The binder covers a mixed surface on TsaE, a bacterial protein involved in tRNA modification. On one side lie strands bearing both hydrophobic and polar side chains, and on the other is an acidic helical stretch, with loops at the edges. All structures and effects on binding here are computed by a model, not measured.

Target: MLELNIKSKSEKDTIKLGYDFAKELKLGDVVALYGELGAGKTEFIKGLCHALNVEQMVTSPTFTIMNSYIGRLNHRELSIYHVDLYRIKNVSELDEIGFDECIHSKNDIILIEWAEKAGNRLCKFDYTVRFELDDDNENIRLISIKSTVN

Starting binder, 93 residues: SGEAFRKAHDVYNSGWPKIQANLQAGDEKGVFEALDEVEEVLGKYVPASYIKKLRRLIQEAIDDPENREERARKFHMQMSKVLILALAEIRKQ

This is the structural model for those sequences.
Amino acid sequence: MLELNIKSKSEKDTIKLGYDFAKELKLGDVVALYGELGAGKTEFIKGLCHALNVEQMVTSPTFTIMNSYIGRLNHRELSIYHVDLYRIKNVSELDEIGFDECIHSKNDIILIEWAEKAGNRLCKFDYTVRFELDDDNENIRLISIKSTVN
Amino acid sequence: SGEAFRKAHDVYNSGWPKIQANLQAGDEKGVFEALDEVEEVLGKYVPASYIKKLRRLIQEAIDDPENREERARKFHMQMSKVLILALAEIRKQ
């Protein structure tokens, strides 16, 4: 079981952490991201996508629910599904976006912001990333990365 | 080897902004022209019932401007499911 606890001092630090974390990813990995609005989830994802050679603009899909990017991992082209569950009204809407199809893909990477909104429908995930704001400094983020499989 | 794969991503990513802009402008003809472009690519890879649902959902948004934002949200959710299913089918072929 892998666990990393990192203090990020800036958006640039959070982007770099996402970039470095991408080196751990394999095809089919599901990354569940947890944290309040503005805690750094999208910055982390920008860095991760950059490391996977995504050339498209990476923005939060809060209103669109899902963005899809083309990336590369070990010289193989893949989809990166960037899902944001903030605006999901209930778990039945997960069927409407193709959530189960998404998380069971063996050939893609799935990034889920606000993953707690999925409840027990998130029955498969490989990493959790938790973002907390520092009590004393608004620029600092406390970021915890945990593997769910050894 | 991924021409169909890339084209599916391209029409999804470009298609929604076009549909949304035409819906906001009240341009019904423009909405369906943009949707036709998406369906031309993705429709090859999904059952026809998914395409019929996309058309029904966007027609509901056109017909109910008071709830347009929520209707458009439902349409976009279904569009994402269609993309996921289409990409899975493309990989099989």
């Amino acid at each position: 079981m892998l666990e990393l606890n990192i203090k990020s001092k800036s958006e640039k630090d959070t982007i770099k952490l996402g970039y470095d974390f991408a080196k751990e990813l394999k095809l089919g990995d599901v990354v569940a991201l947890y944290g309040e609005l503005g805690a750094g989830k999208t910055e982390f994802i920008k860095g991760l996508c950059h490391a996977l050679n995504v050339e498209q603009m990476v923005t939060s899909p809060t209103f669109t629910i899902m963005n899809s990017y083309i990336g590369r991992l070990n010289h193989r082209e893949l989809s990166i599904y960037h899902v944001d569950l903030y605006r999901i009204k209930n778990v039945s809407e997960l069927d409407e976006i193709g959530f189960d199809e998404c998380i069971h893909s063996k050939n893609d990477i799935i990034l889920i912001e606000w993953a707690e909104k999925a409840g027990n429908r998130l029955c498969k995930f490989d990493y959790t990333v938790r973002f907390e704001l520092d009590d004393d400094n608004e620029n600092i983020r406390l970021i915890s990365i945990k593997s769910t499989v050894n | 080897s991924g021409e169909a794969f890339r084209k599916a991503h391209d029409v999804y990513n470009s298609g929604w902004p076009k549909i949304q802009a035409n819906l906001q402008a009240g341009d019904e003809k423009g909405v369906f022209e943009a949707l036709d472009e998406v369906e031309e690519v993705l429709g090859k890879y999904v059952p026809a019932s998914y395409i019929k649902k996309l058309r029904r959902l966007i027609q509901e948004a056109i017909d109910d401007p008071e709830n347009r934002e929520e209707r458009a949200r439902k349409f976009h959710m279904q569009m994402s499911k269609v993309l996921i299913l289409a990409l899975a089918e493309i990989r099989k072929q």

The binder's helix 1 lies against target strand residues S68, I70 and E77 to S79, while its helix 4 runs from target K89, past E93 and E96, to Y81 and D108. Each trial changes the parent sequence, meaning the best binder so far.

## Trial 1: N13D+E70P+L85G

Binder N13 hydrogen-bonds to the backbone of target S68. In helix 4, E70 forms a salt bridge with target K89, and L85 grazes target E101. Computed against the parent sequence, these changes are strongly negative for binding.

D13 bonds to target Q56 instead, P70 and G85 make no steady contact, and binder R73 loses its salt bridge to target E93. Proline and glycine both disfavor helices, so helix 4 may also be destabilized.

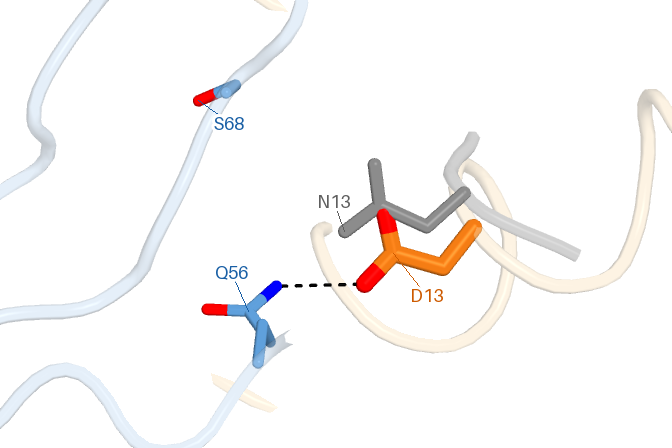
N13D near target Q56 and S68, with the old side chain gray, the new one orange and target residues blue. Here and below, any dashes link polar atoms that lie close in one sampled model; the text follows the consensus of the predictions, so the two can differ.

## Trial 2: E70R+K74F+I84M

Binder E70 pairs with target K89, K74 pairs with target E93 and E96, and I84 packs against target M66, Y81, G98 and E101. In this variant, the predicted bond with the target is far weaker than in the parent sequence.

No reliable placement of the binder emerges. Reversing one paired charge and removing another is a plausible cause.

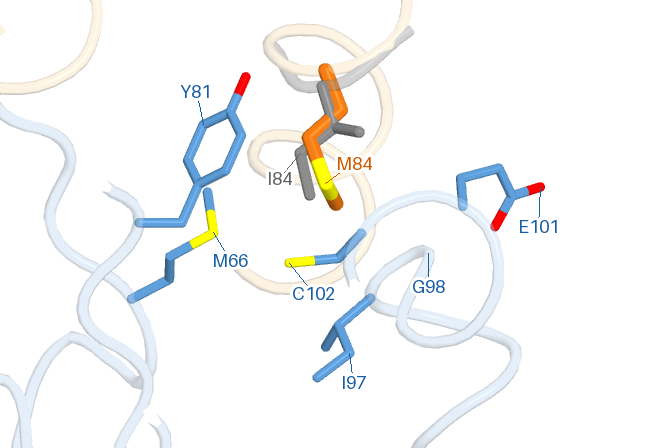
I84M with target M66, Y81, I97, G98, E101 and C102.

## Trial 3: L83D+L87R+R91A

Binder L83 brushes target M66 and S68, L87 rests on target Y81, and R91 forms a salt bridge with target D108. With these changes, the modelled complex seems much more loosely bound.

R87 hydrogen-bonds to target S68 and S79, but the Y81 packing and D108 bridge disappear, and D83 and A91 only skim the target. Charged groups probably suit this site poorly where leucines once sat.

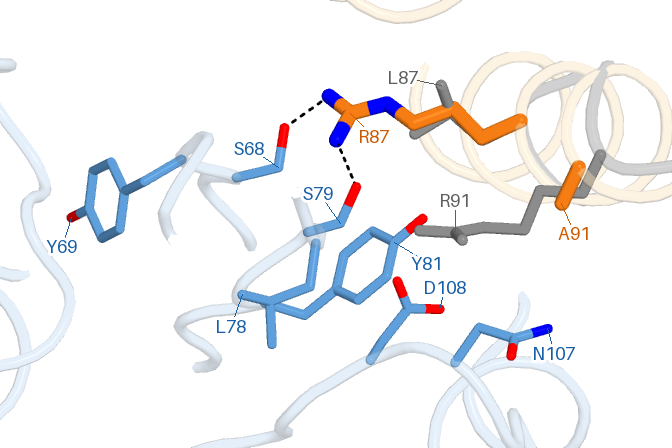
L87R and R91A with target S68, S79, Y81, N107 and D108.

## Trial 4: F5L+K74A+R91Y

Binder F5 lies across target I70, E77, L78 and S79, while K74 and R91 pair with target acids. The model suggests that these changes leave affinity lower than before.

The smaller L5 reaches only target E77 and L78, and A74 has no steady partner. Y91 hydrogen-bonds to target S79 and N107, which apparently cannot offset the lost packing and salt bridges.

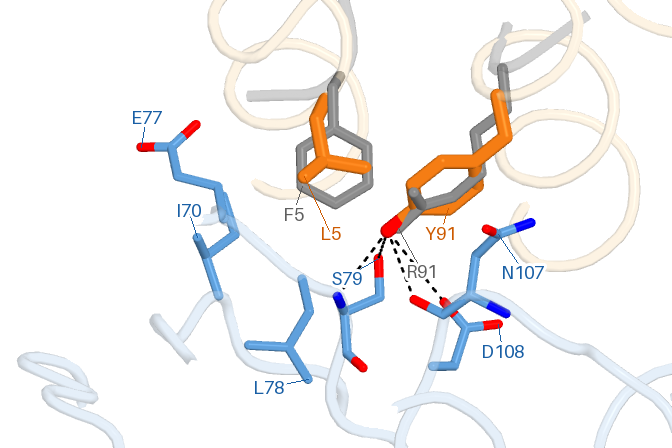
R91Y and F5L with target I70, E77, L78, S79, N107 and D108.

## Trial 5: F5W+S14A+K29P

Binder F5 covers the strand patch around target I70, whereas S14 and K29 have no steady target contact. Computed against the parent sequence, the set is negative for binding.

W5 keeps the packing and adds a hydrogen bond to target S79, so the contacts do not explain the decline. Proline at binder position 29 might disturb helix 2.

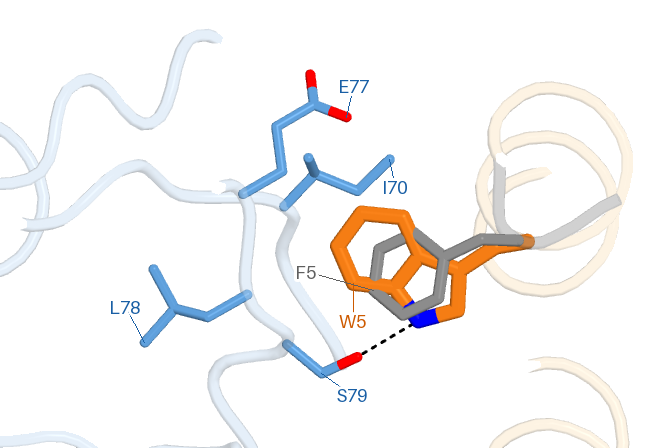
F5W with target I70, E77, L78 and S79.

## Trial 6: K74E+L87E+R91M

Binder K74 pairs with target E93 and E96, L87 touches target Y81, and R91 pairs with target D108. The variant's bond with the target is predicted to be much weaker than the parent sequence's.

E74 loses its partners, and M91 keeps only packing on target N107. E87 hydrogen-bonds to target S79 and Y81 but sits near the like-charged D108. Making this face more negative probably works against an acidic target surface.

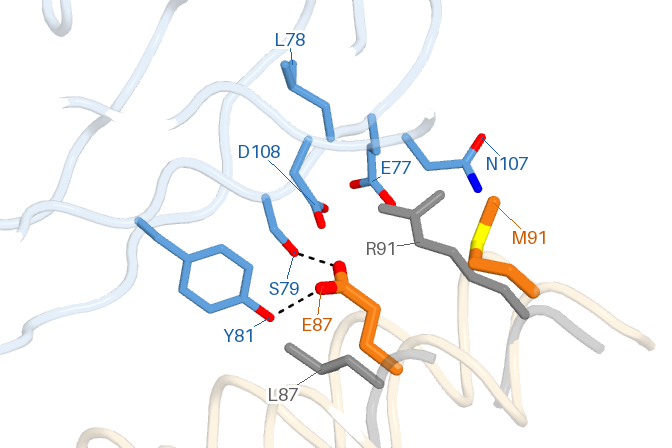
L87E and R91M with target S79, Y81, N107 and D108.

## Trial 7: F5Y+I84L+L87E

All of these binder residues provide hydrophobic packing: F5 around target I70, I84 around target M66 and Y81, and L87 on Y81. With the changes, the modelled complex seems far more loosely bound.

The model cannot place the binder with confidence. L87E is a suspect, since every charged residue tried there accompanies a large loss, but it is never tested alone.

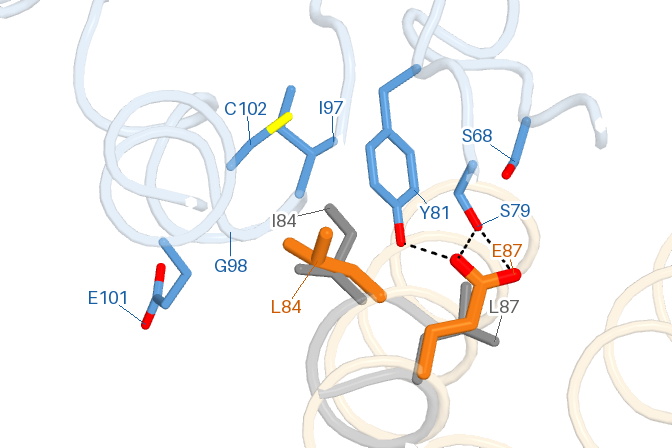
I84L and L87E with target S79, Y81, I97, G98, E101 and C102.

## Trial 8: D36E+R56E+I84L

Binder D36 in helix 2 and R56 in helix 3 make no steady target contact, while I84 sits against target M66, Y81, G98 and E101. The model suggests that these changes leave affinity higher than before, and this variant becomes the parent sequence.

L84 keeps target M66, Y81 and G98 and trades E101 for C102. Binder H76 gains packing on target F63, and S80 on target I97. Leucine, which branches farther from the backbone, may seat helix 4 better, although E36 and E56 could contribute from outside the interface. I84L also appears in trial 7, so its companions evidently matter.

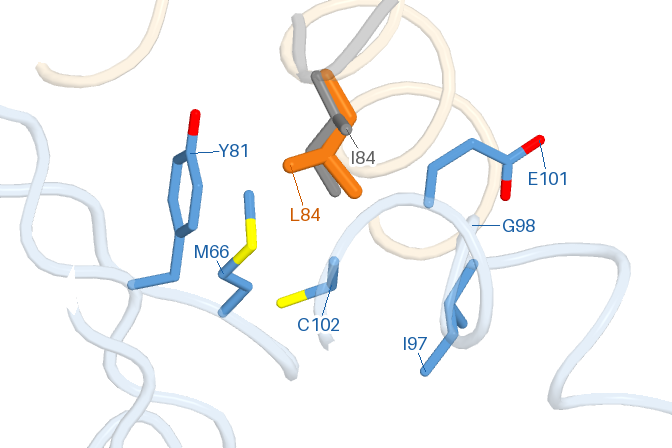
I84L with target M66, Y81, I97, G98, E101 and C102.

## Trial 9: D10Y+Q24D+A88Q

Binder D10 and Q24 in helix 1 and A88 in helix 4 all lack steady target contacts. Computed against the parent sequence, the changes are positive for binding, and all are carried forward.

Q88 now packs on target E101, while binder R91 stops packing on target N107. Y10 and D24 stay out of contact. Glutamine's longer, neutral side chain plausibly extends the interface without repelling the acid, though its share of the gain is not isolated.

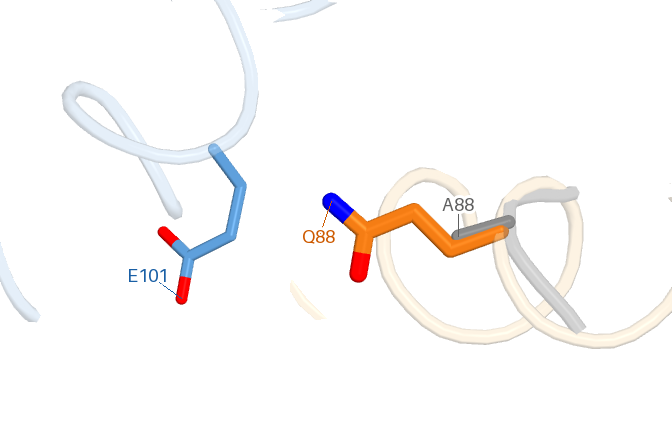
A88Q beside target E101.

## Trial 10: V31I+E69Q+A72L

In the current parent sequence, binder E69 forms a salt bridge with target R87, and V31 and A72 have no steady target partner. The variant's predicted bond is about as strong as that of the parent sequence, which is retained.

Q69 only grazes target R87, and I31 and L72 add no contact. The bridge may be dispensable, or the other changes may compensate for it.

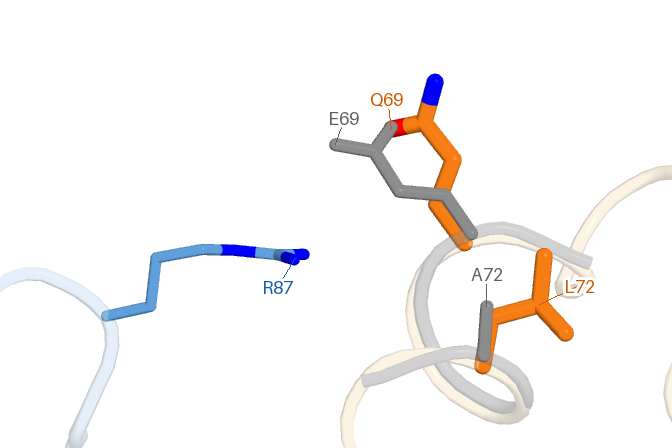
E69Q and A72L with target R87.

## Trial 11: L23P+E33K+Q88M

Binder Q88 lies against target E101, while L23 and E33 make no steady contact. With these changes, the modelled complex seems much more loosely bound.

M88 still packs on target E101, but binder Y12 loses its packing on target M66 and S68, and S80 on target I97. Proline in helix 1 could distort the fold that positions these residues.

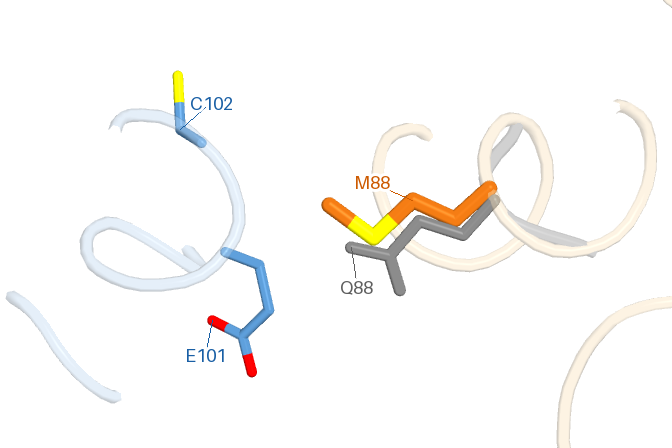
Q88M with target E101 and C102.

## Trial 12: Q20E+F32Q+L83I

Binder L83 now packs on target M66, whereas Q20 and F32 have no steady target contact. The model suggests that the changes leave affinity far lower than before.

I83 only brushes target M66. Binder Y12 also stops packing there, and S80 loses its hold on target I97. Isoleucine may fit less well, or the polar Q32 may weaken the binder's own hydrophobic packing.

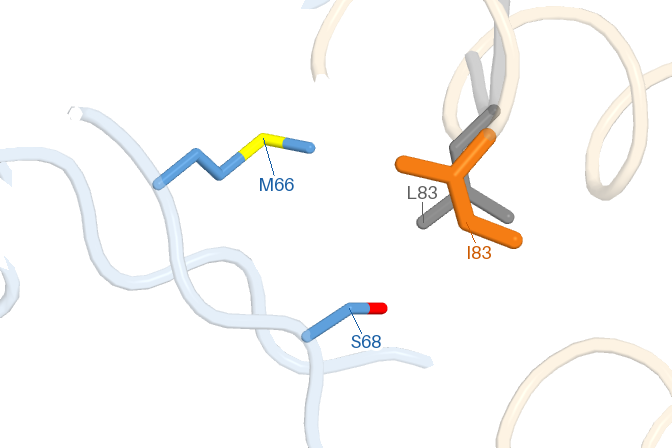
L83I with target M66 and S68.

## Trial 13: N13F+E70D+S80R

Binder N13 bonds to the backbone of target S68, and E70 pairs with target K89. The small S80 nestles against target M66 and I97, bonding to the latter's backbone. Computed against the parent sequence, the set is strongly negative for binding.

No dependable complex is found. Arginine may be too bulky for position 80, phenylalanine cannot supply asparagine's side-chain hydrogen bond, and aspartate has less reach than glutamate.

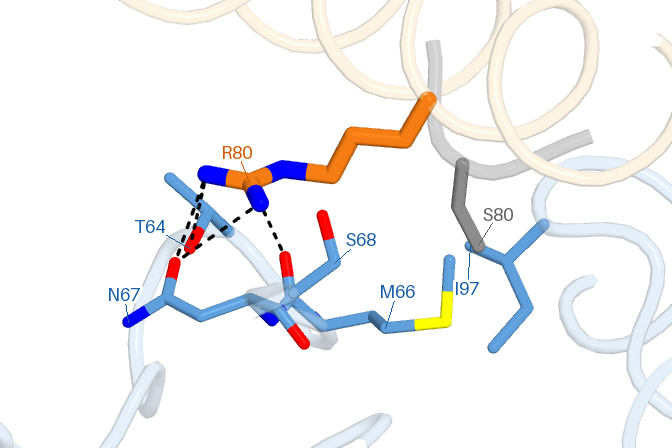
S80R with target T64, M66, N67, S68 and I97.

## Trial 14: R73H+K81Y+Q88E

Binder R73 forms a salt bridge with target E93 and bonds to the backbone of target R87. K81 bonds to the target backbone at D95 and I97 and pairs with E101, which Q88 also touches. In this variant, the predicted bond is weaker than in the parent sequence.

H73 and Y81 make hydrogen bonds to target E93 and E101 in place of salt bridges, E88 loses contact, and binder K74 no longer pairs with E93. Again, shedding positive charge opposite the acidic stretch is a likely cost.

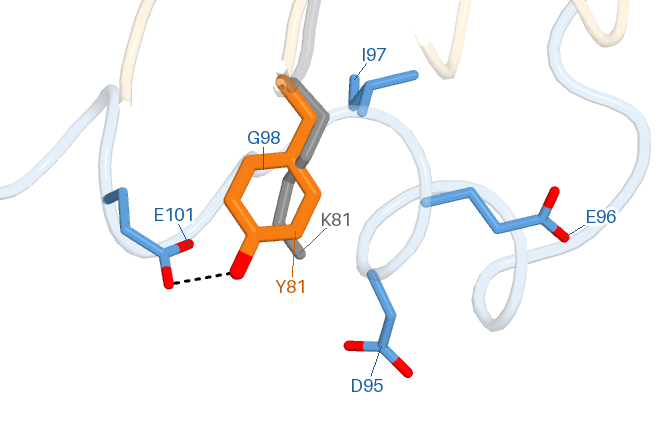
K81Y with target D95, E96, I97, G98 and E101.

## Trial 15: S14A+D24N+F32Q

None of binder S14, D24 and F32 touches the target steadily. With these changes, the modelled complex seems more loosely bound.

The new residues make no contact either, yet binder H9 and N13 lose their hydrogen bonds to target S68, and Y12 its packing on target M66. The effect is presumably indirect. S14A and F32Q each appear in an earlier decline, but neither is isolated.

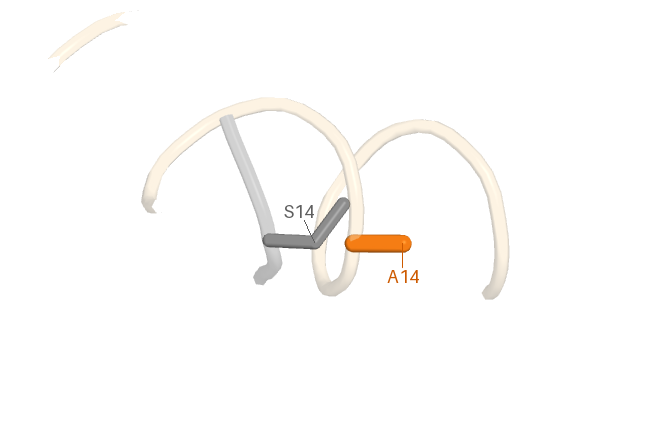
S14A, with no target residue close enough to be drawn.

## The resulting binder

The best design comes from trial 9 and carries D10Y+Q24D+D36E+R56E+I84L+A88Q. It is predicted to bind far better than the start, with a confidently modelled interface.

Final binder: SGEAFRKAHYVYNSGWPKIQANLDAGDEKGVFEALEEVEEVLGKYVPASYIKKLRELIQEAIDDPENREERARKFHMQMSKVLLLALQEIRKQ

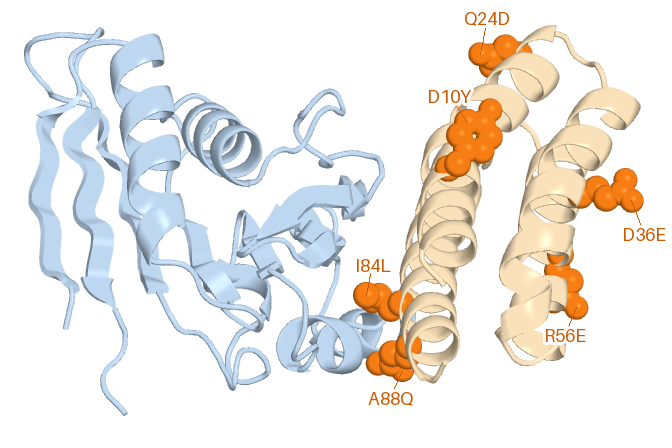
The final complex, with the target pale blue, the binder pale orange and side chains that differ from the start as orange spheres.

Along the target's strands, the predictions favor binder F5 over target I70 and L78, polar H9 and N13 bonding to target S68, and Y12 against target M66. In helix 4, they favor a small residue at 80 and leucines at 83, 84 and 87, covering target M66 and Y81, with neutral Q88 beside target E101.

Around that hydrophobic center, they favor complementary charges: binder R73, K74 and K81 facing target E93, E96 and E101, R91 facing target D108, and E70 facing target K89. The E69 salt bridge appears less important.

They disfavor charges at binder 83 and 87, loss of positive charge opposite the target's acids, proline within helices, and a polar replacement for F32. Since every trial combines changes, these preferences are inferences from groups of changes.